Mutating a minibinder against a Nocardiopsis DUF1707 domain-containing protein

The target, a DUF1707 domain-containing protein from Nocardiopsis (possibly just one domain of it): MEPLSPSPAPRRRASDADREQVVRHLNQAYAEGRLSLEEFDDRSSAAYRATFDDELRALLHDLPDAQHAVAAPVDTVELRTDSATIKRTGDWAVPRRLRVTSASGTVRLDFTEARVPFPVVDVELTVDSGTTVIILPRGGTADLDGVRTDHGTIRSRVPARPEPGVLHVRVSGYTMCGTIKVRQGRR

The starting minibinder, 65 residues long: DRELLEIIYEEQQKELPDVSINNEKYIYAPDIMYQTVKNRGITDKEEIRRMVREYARVVKRLYFR

Modelled complex:
């Protein structure tokens, strides 16, 4: 028999974003060996059937909190400048996630000859002003939907839809009045 | 490492339709399999392909029930 609650504490309905976050957490637990594939399958299926957020939380009760609740890449590199140029070109090693902070400098990230062991690279930009250029190998694609700006320019000359076998870059972050450009390079 | 990711990506595309690639869950699926293979120390390419297929089928079922 379920006990009666004396308080009017209604159950909150889960959002689609809540379900996606839970499934990301379950994916990470599977990758870390905390869940078998069958357990991942069962819990993820339950997450998509859940109506209330307490049902979602119950699916994570025996897993570690927060550290991997965001599906963060294992290998993250931070680059910071005030006004100097940040330049990565040639056969540089590309991390899974690149976080760039710049006040007014020029940022050039050239992936055309880079060593990229990941099919998707996340680039997070916090660039107040100045110009950021991302140069992709032929066929490369980039999603810039995660970039916000007040008075800046966000321009992409590459397709947004990822393609099998080519690099995809997800660009996110913020620029107040800078320029962020993505284009393909020469082979 | 790049060869491993290429094997994973090739195998996942056999199961996951192109329309699913734009879903956040699918776009990071190669990353999940890369981590899994590395964490479990699997080096046999045929076993890797089998694991990738099985994982991809689970992900596919989650969206096409």
């Amino acid at each position: 028999m379920e006990p009666l609650s004396p308080s009017p504490a209604p159950r909150r309905r889960a959002s689609d974003a809540d379900r996606e976050q839970v499934v990301r957490h379950l994916n990470q637990a599977y990758a870390e060996g905390r869940l078998s594939l069958e357990e991942f399958d069962d819990r993820s299926s339950a997450a998509y059937r859940a109506t209330f957020d307490d049902e979602l939380r119950a699916l994570l009760h025996d897993l570690p909190d927060a550290q991997h609740a965001v599906a963060a890449p294992v290998d993250t590199v931070e680059l910071r400048t005030d006004s100097a140029t940040i330049k990565r070109t040639g056969d540089w090693a590309v991390p899974r996630r690149l976080r760039v902070t710049s006040a007014s400098g020029t940022v050039r990230l050239d992936f055309t000859e880079a060593r990229v062991p990941f099919p998707v690279v996340d680039v997070e930009l916090t660039v107040d002003s100045g110009t950021t250029v991302i140069i992709l190998p032929r066929g490369g694609t980039a999603d810039l939907d995660g970039v916000r700006t007040d008075h800046g320019t966000i321009r992409s000359r590459v397709p947004a839809r990822p393609e099998p076998g080519v690099l995809h870059v997800r660009v996110s972050g913020y620029t107040m009045c800078g320029t962020i450009k993505v284009r393909q390079g020469r082979r | 490492d790049r060869e491993l990711l290429e094997i994973i990506y090739e195998e996942q595309q056999k199961e996951l339709p192109d329309v699913s690639i734009n879903n956040e869950k699918y776009i990071y699926a190669p990353d999940i399999m890369y981590q899994t293979v590395k964490n479990r120390g699997i080096t046999d390419k045929e076993e890797i392909r089998r694991m990738v297929r099985e994982y991809a089928r689970v992900v596919k079922r989650l969206y096409f029930r």

The site had two parts. Helices 2 and 3 of the binder lay against a helical face of the target that included N27, Y30, L37, F40, D41 and Y48. Helix 1, the following loop and the start of helix 2 met target strands and loops around R96, P119, V120, P162 and P164. Every structure and outcome here reflects a computed view of the interface, with nothing measured at the bench.

1. The first variant carried D31N, in helix 2, where the aspartate formed a salt bridge with target R96. Against the target, it was predicted to perform better than the starting design. The asparagine only grazed target R96 and F118, and binder Y63 lost its hydrogen bond to target Y48, so the contacts did not explain the gain. This variant became the current lead.

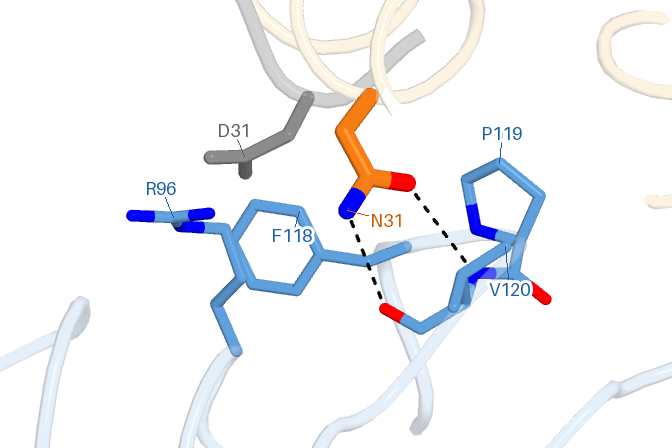
D31N beside target R96, F118, P119 and V120, with the old side chain in gray, the new one in orange and target residues in blue. Each close-up shows one of several predicted models, with close polar atoms joined by dashes; only those that persist from model to model count as bonds in the text.

2. Y34R replaced a helix 2 tyrosine that brushed target P117. The prediction: a worse binder than the current lead. The arginine found no lasting partner and the binder shifted, although its Y63 regained the hydrogen bond to target Y48. A flexible, charged side chain may have suited this proline-rich surface less than a ring did. The tyrosine stayed.

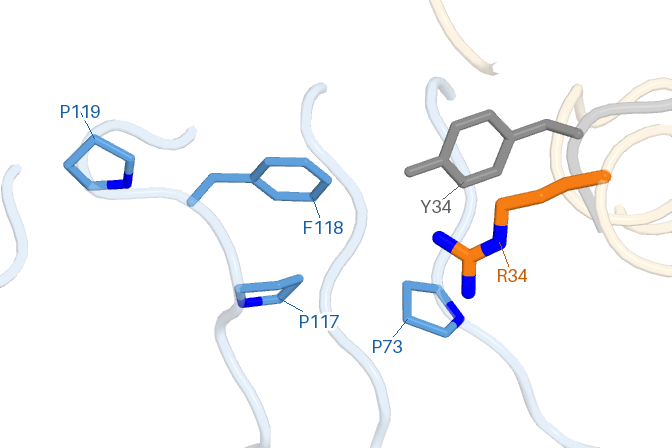
Y34R with target P73, P117, F118 and P119.

3. V58L enlarged a helix 3 valine that rested against target L37, F40 and D41. In the model, this variant looked like a far worse binder than the current lead. Leucine reached the same residues, but the binder moved and its K25 lost a salt bridge to target E20. The extra carbon probably could not fit without displacing the helix, and the mutation was dropped.

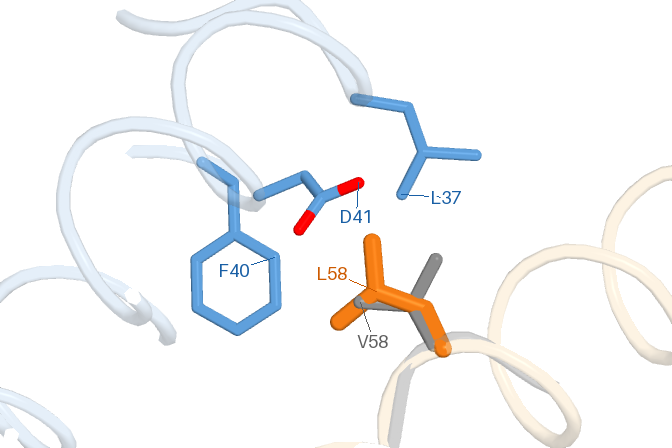
V58L against target L37, F40 and D41, with the earlier binder superposed on the new pose.

4. R2I and R40L came together. Binder R2, in the N-terminal loop, skimmed target G165 and V166, while R40, in helix 2, hydrogen-bonded to the backbone of target Y30 and L35. With both mutations present, predicted binding appeared diminished. The binder settled differently, with I2 against target R115 and L40 scarcely reaching target G33. A leucine side chain cannot donate hydrogen bonds, a plausible cost, though neither mutation was tested alone. Neither was kept.

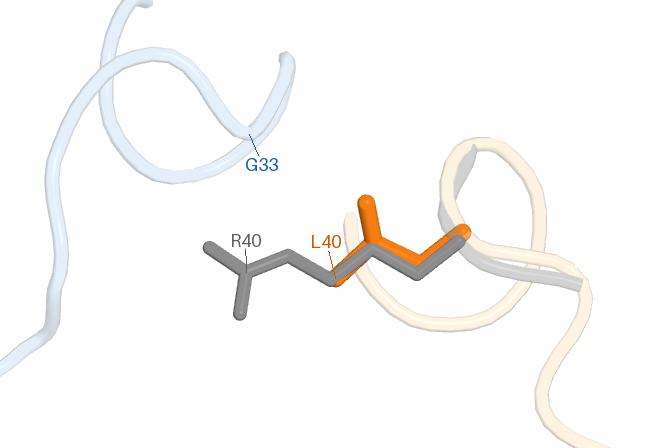
R40L near target G33, with the earlier binder overlaid on the new pose.

5. I27V shortened a helix 2 isoleucine that leaned on target V120. The variant was predicted to match the current lead as a binder. Valine lay against target P119 instead, while binder Y9 picked up target G165 and binder I21 picked up target P164. One small hydrophobic contact seemed to substitute for another. The lead retained isoleucine.

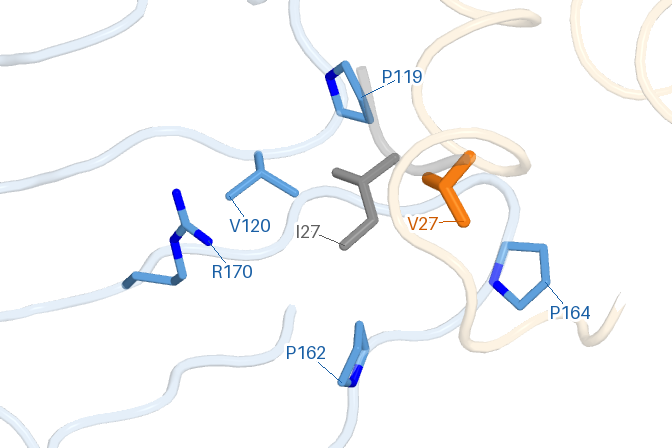
I27V among target P119, V120, P162, P164 and R170.

6. N39Q lengthened a helix 2 asparagine that hydrogen-bonded to the backbone of target A31. The mutation greatly weakened predicted binding. Glutamine made only glancing contact with target Q28, A31 and E32, the binder moved, and its K25 parted from target E20. A backbone partner has little freedom to adjust, so the added methylene probably put the amide out of register. Asparagine stayed.

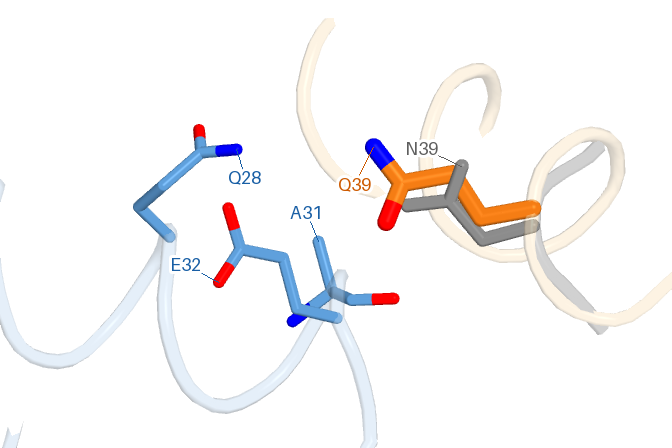
N39Q near target Q28, A31 and E32, with the earlier binder superposed on the new pose.

7. M33H changed a helix 2 methionine that lightly touched target Y30. This variant was predicted to perform far worse against the target than the current lead. It could not be placed reliably, leaving no new contacts to interpret. Methionine may have supported the binder's own hydrophobic packing, which a rigid, polar histidine could disturb. The mutation was discarded.

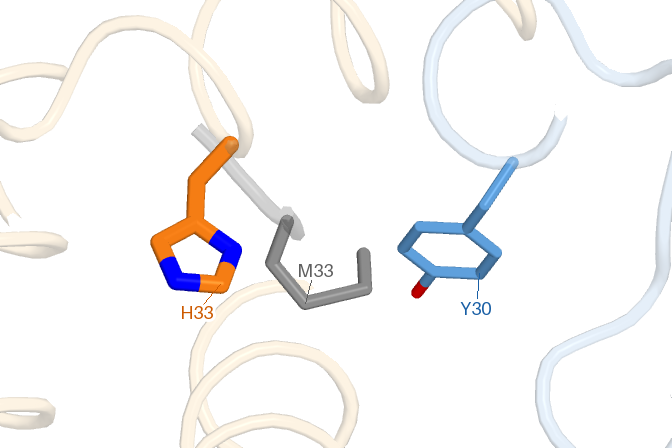
M33H with target Y30.

8. P30T and Q35Y both fell in helix 2, where P30 had no consistent target contact and Q35 hydrogen-bonded to target Q28. The computed result: a better binder. Binder T30 now met target P119, binder Y35 and T36 lay against target A31, and Y63 recovered its hydrogen bond to target Y48, although binder I32 left target Y30. Removing a proline may have regularized the helix, and the tyrosine offered more packing surface, but their contributions could not be separated. Both joined D31N in the current lead.

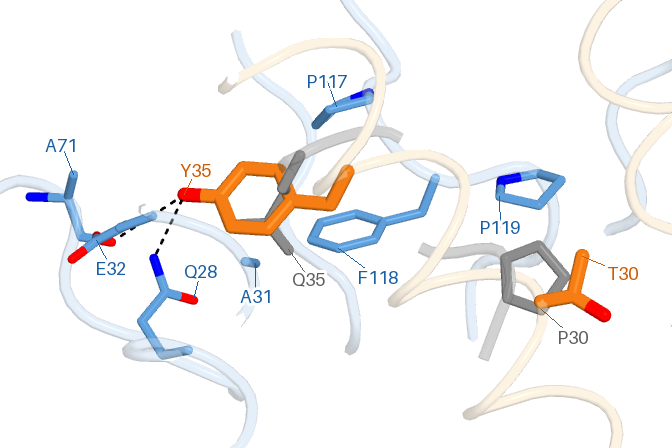
P30T and Q35Y with target Q28, A31, E32, P117, F118 and P119.

9. R2N and L5I altered the binder's N-terminal end, where R2 now had no stable partner and L5, in helix 1, just reached target P119. As modelled, the variant looked like neither a better nor a worse binder than the current lead. N2 contacted target A93, I5 lay on target P117 and F118, and binder N31 exchanged target F118 for R96. The new packing apparently brought no net benefit, and the pair was not carried forward.

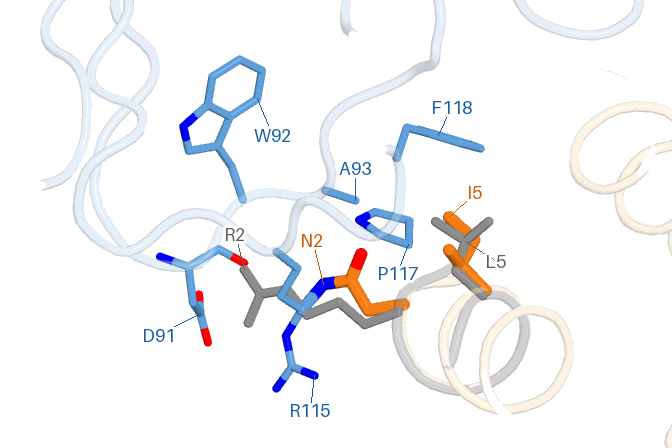
R2N and L5I with target A93, R115, P117 and F118, the earlier binder overlaid on the new pose.

10. I21P replaced an isoleucine in the loop before helix 2 that sat against target P162. In its presence, predicted binding appeared unaffected. Proline kept only a slight contact with target P162, and binder Y34 came away from target P117. Either these contacts mattered little or a stiffer loop offset their loss. The current lead was unchanged.

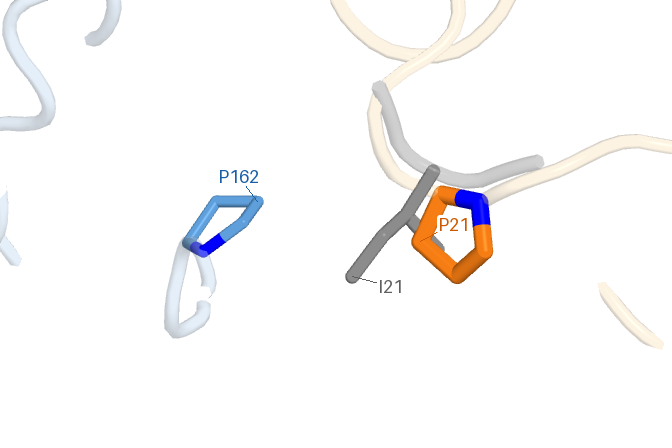
I21P beside target P162.

11. L5P put a proline early in helix 1, in place of the leucine that grazed target P119. The variant was predicted to outperform the current lead. The binder repositioned, bringing P5 onto target P164 and both Y9 and I21 onto target R161, while Y9 also hydrogen-bonded to the backbone of target P162. Binder N22, N31 and Y34 gave up packing against target P162, F118 and P117, respectively. Proline is often tolerated near the start of a helix, and here it may have helped seat helix 1 along the target's R161–P164 loop. L5P entered the current lead.

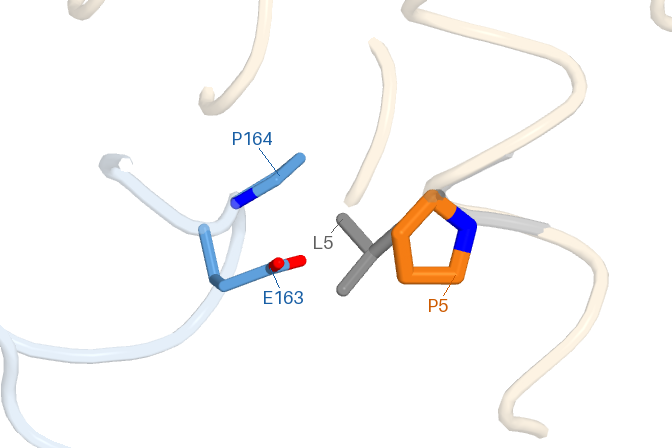
L5P near target E163 and P164, with the earlier binder superposed on the new pose.

12. Y34H and R40Y were combined in helix 2. Binder Y34 now lay over target P164 and G165, and R40 still bonded to the backbone of target Y30 and L35. The pair weakened predicted binding. H34 had no persistent contact, while Y40 kept the bond to target Y30 and touched G33, but missed L35. The binder shifted, its P5 leaving target P164 and its Y9 losing target R161 and the bond to P162. Either mutation could have loosened the hold on that loop, and both were dropped.

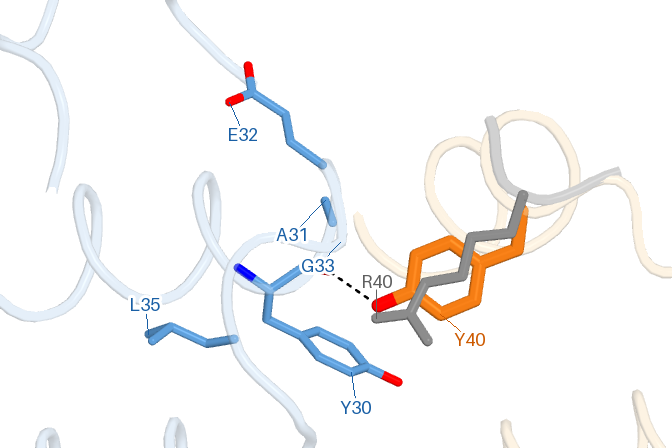
R40Y with target Y30, A31, E32, G33 and L35, the earlier binder overlaid on the new pose.

13. Y9Q was paired with M51I. Binder Y9, in helix 1, lay against target R161 and P164 and bonded to the P162 backbone, while M51, in helix 3, brushed target Y30. Against the target, the variant performed worse than the current lead in the prediction. Q9 preserved the hydrogen bond and the P164 contact but lost R161. I51 brushed target Y30 as before, and binder Y63 lost its bond to target Y48. The missing ring was a plausible cause, though an effect of M51I could not be excluded. Neither was retained.

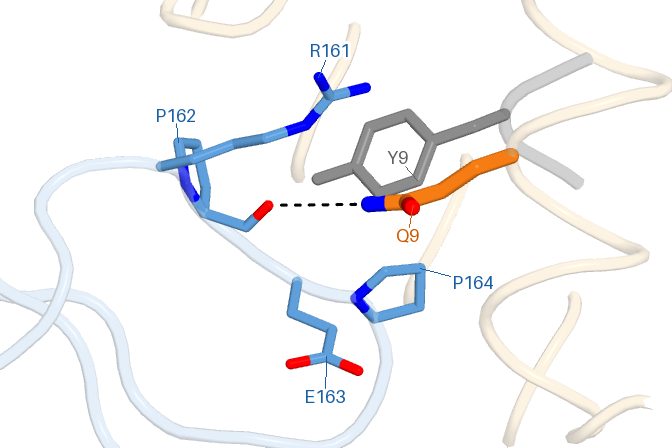
Y9Q beside target R161, P162, E163 and P164.

14. Y34V and R40M replaced the helix 2 ring that covered target P164 and G165 and the arginine that held the backbone of target Y30 and L35. The prediction: a far worse binder. V34 made no sustained contact, and M40 merely skimmed target Y30 and G33. Binder P5 and Y9 slid toward target P117 and P119. Losing ring packing and hydrogen bonding together probably unsettled both parts of the site. The current lead stood.

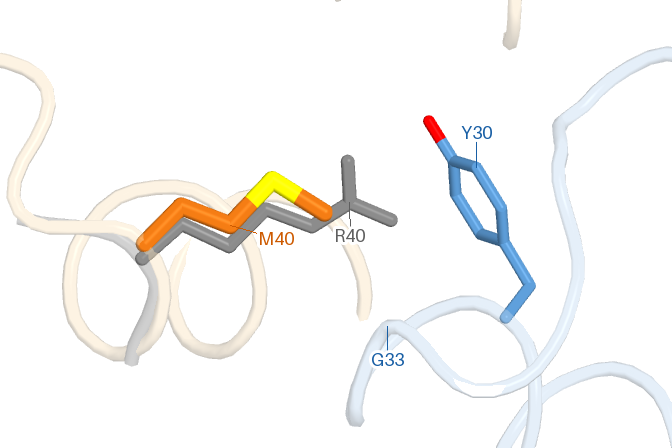
R40M near target Y30 and G33, with the earlier binder superposed on the new pose.

15. Y9D changed only the helix 1 tyrosine that engaged target R161, P162 and P164. In the model, this variant looked like a much worse binder than the current lead. Aspartate found no stable partner, even in target R161. The binder moved, its P5 leaving target P164 and its I21 leaving target R161 and P162. A short carboxylate presumably could supply neither the ring's surface nor its hydrogen-bond donor. The tyrosine was kept.

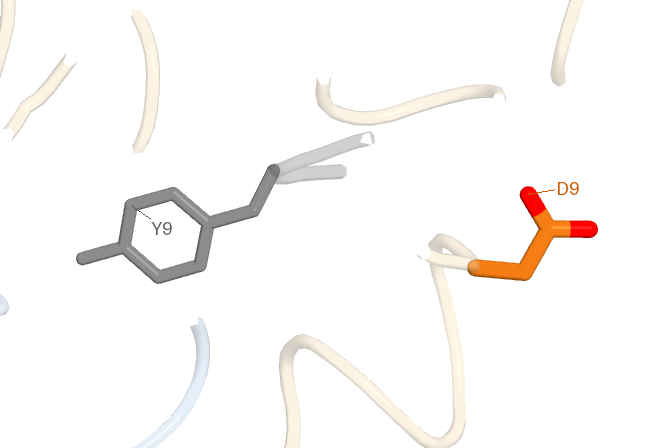
Y9D, with the earlier binder overlaid on the new pose.

The best design was variant 11, which carried L5P, P30T, D31N and Q35Y. It was predicted to bind far better than the starting design, and its interface was modelled with confidence.

Its sequence: DRELPEIIYEEQQKELPDVSINNEKYIYATNIMYYTVKNRGITDKEEIRRMVREYARVVKRLYFR

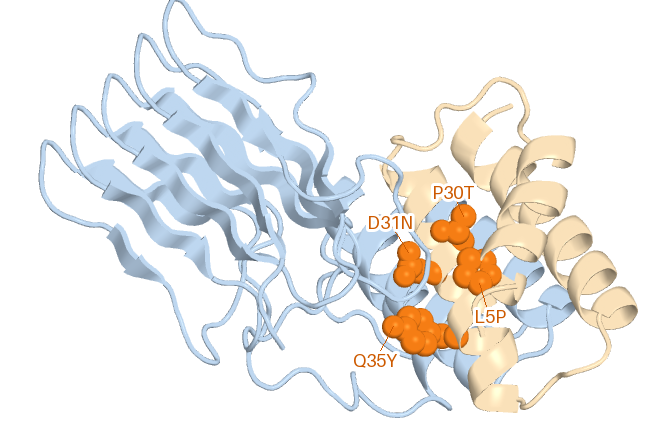
The final complex, with the target in pale blue, the binder in pale orange and side chains that differ from the start as orange spheres.

The predictions favored a binder that held both the target's R161–G165 loop and its helical face. The loop suited rings and neutral polar groups. Binder P5, Y9, T30, N31 and Y34 gathered around target P164, while Y9 hydrogen-bonded to the backbone of target P162, and N31 and Y35 to that of target G165. Nearby, binder N22 bonded to target D143, H168 and R170, and binder E24 and K25 paired with target R96 and E20, respectively.

On the helical face, the favored arrangement had a compact valine at binder position 58 against target L37, F40 and D41, and an arginine at 40 donating hydrogen bonds to the target backbone. Binder Y55, L62 and Y63 covered the aromatic patch of target Y30, F40 and Y48, and binder R61 paired with target D41, though none of these was varied.

Predicted binding tolerated proline at binder position 21 and valine at 27. It suffered with aspartate at 9, histidine at 33, arginine at 34, and even one extra carbon at 39 or 58. Replacing binder R40 also looked best avoided, although it was only ever changed alongside another residue.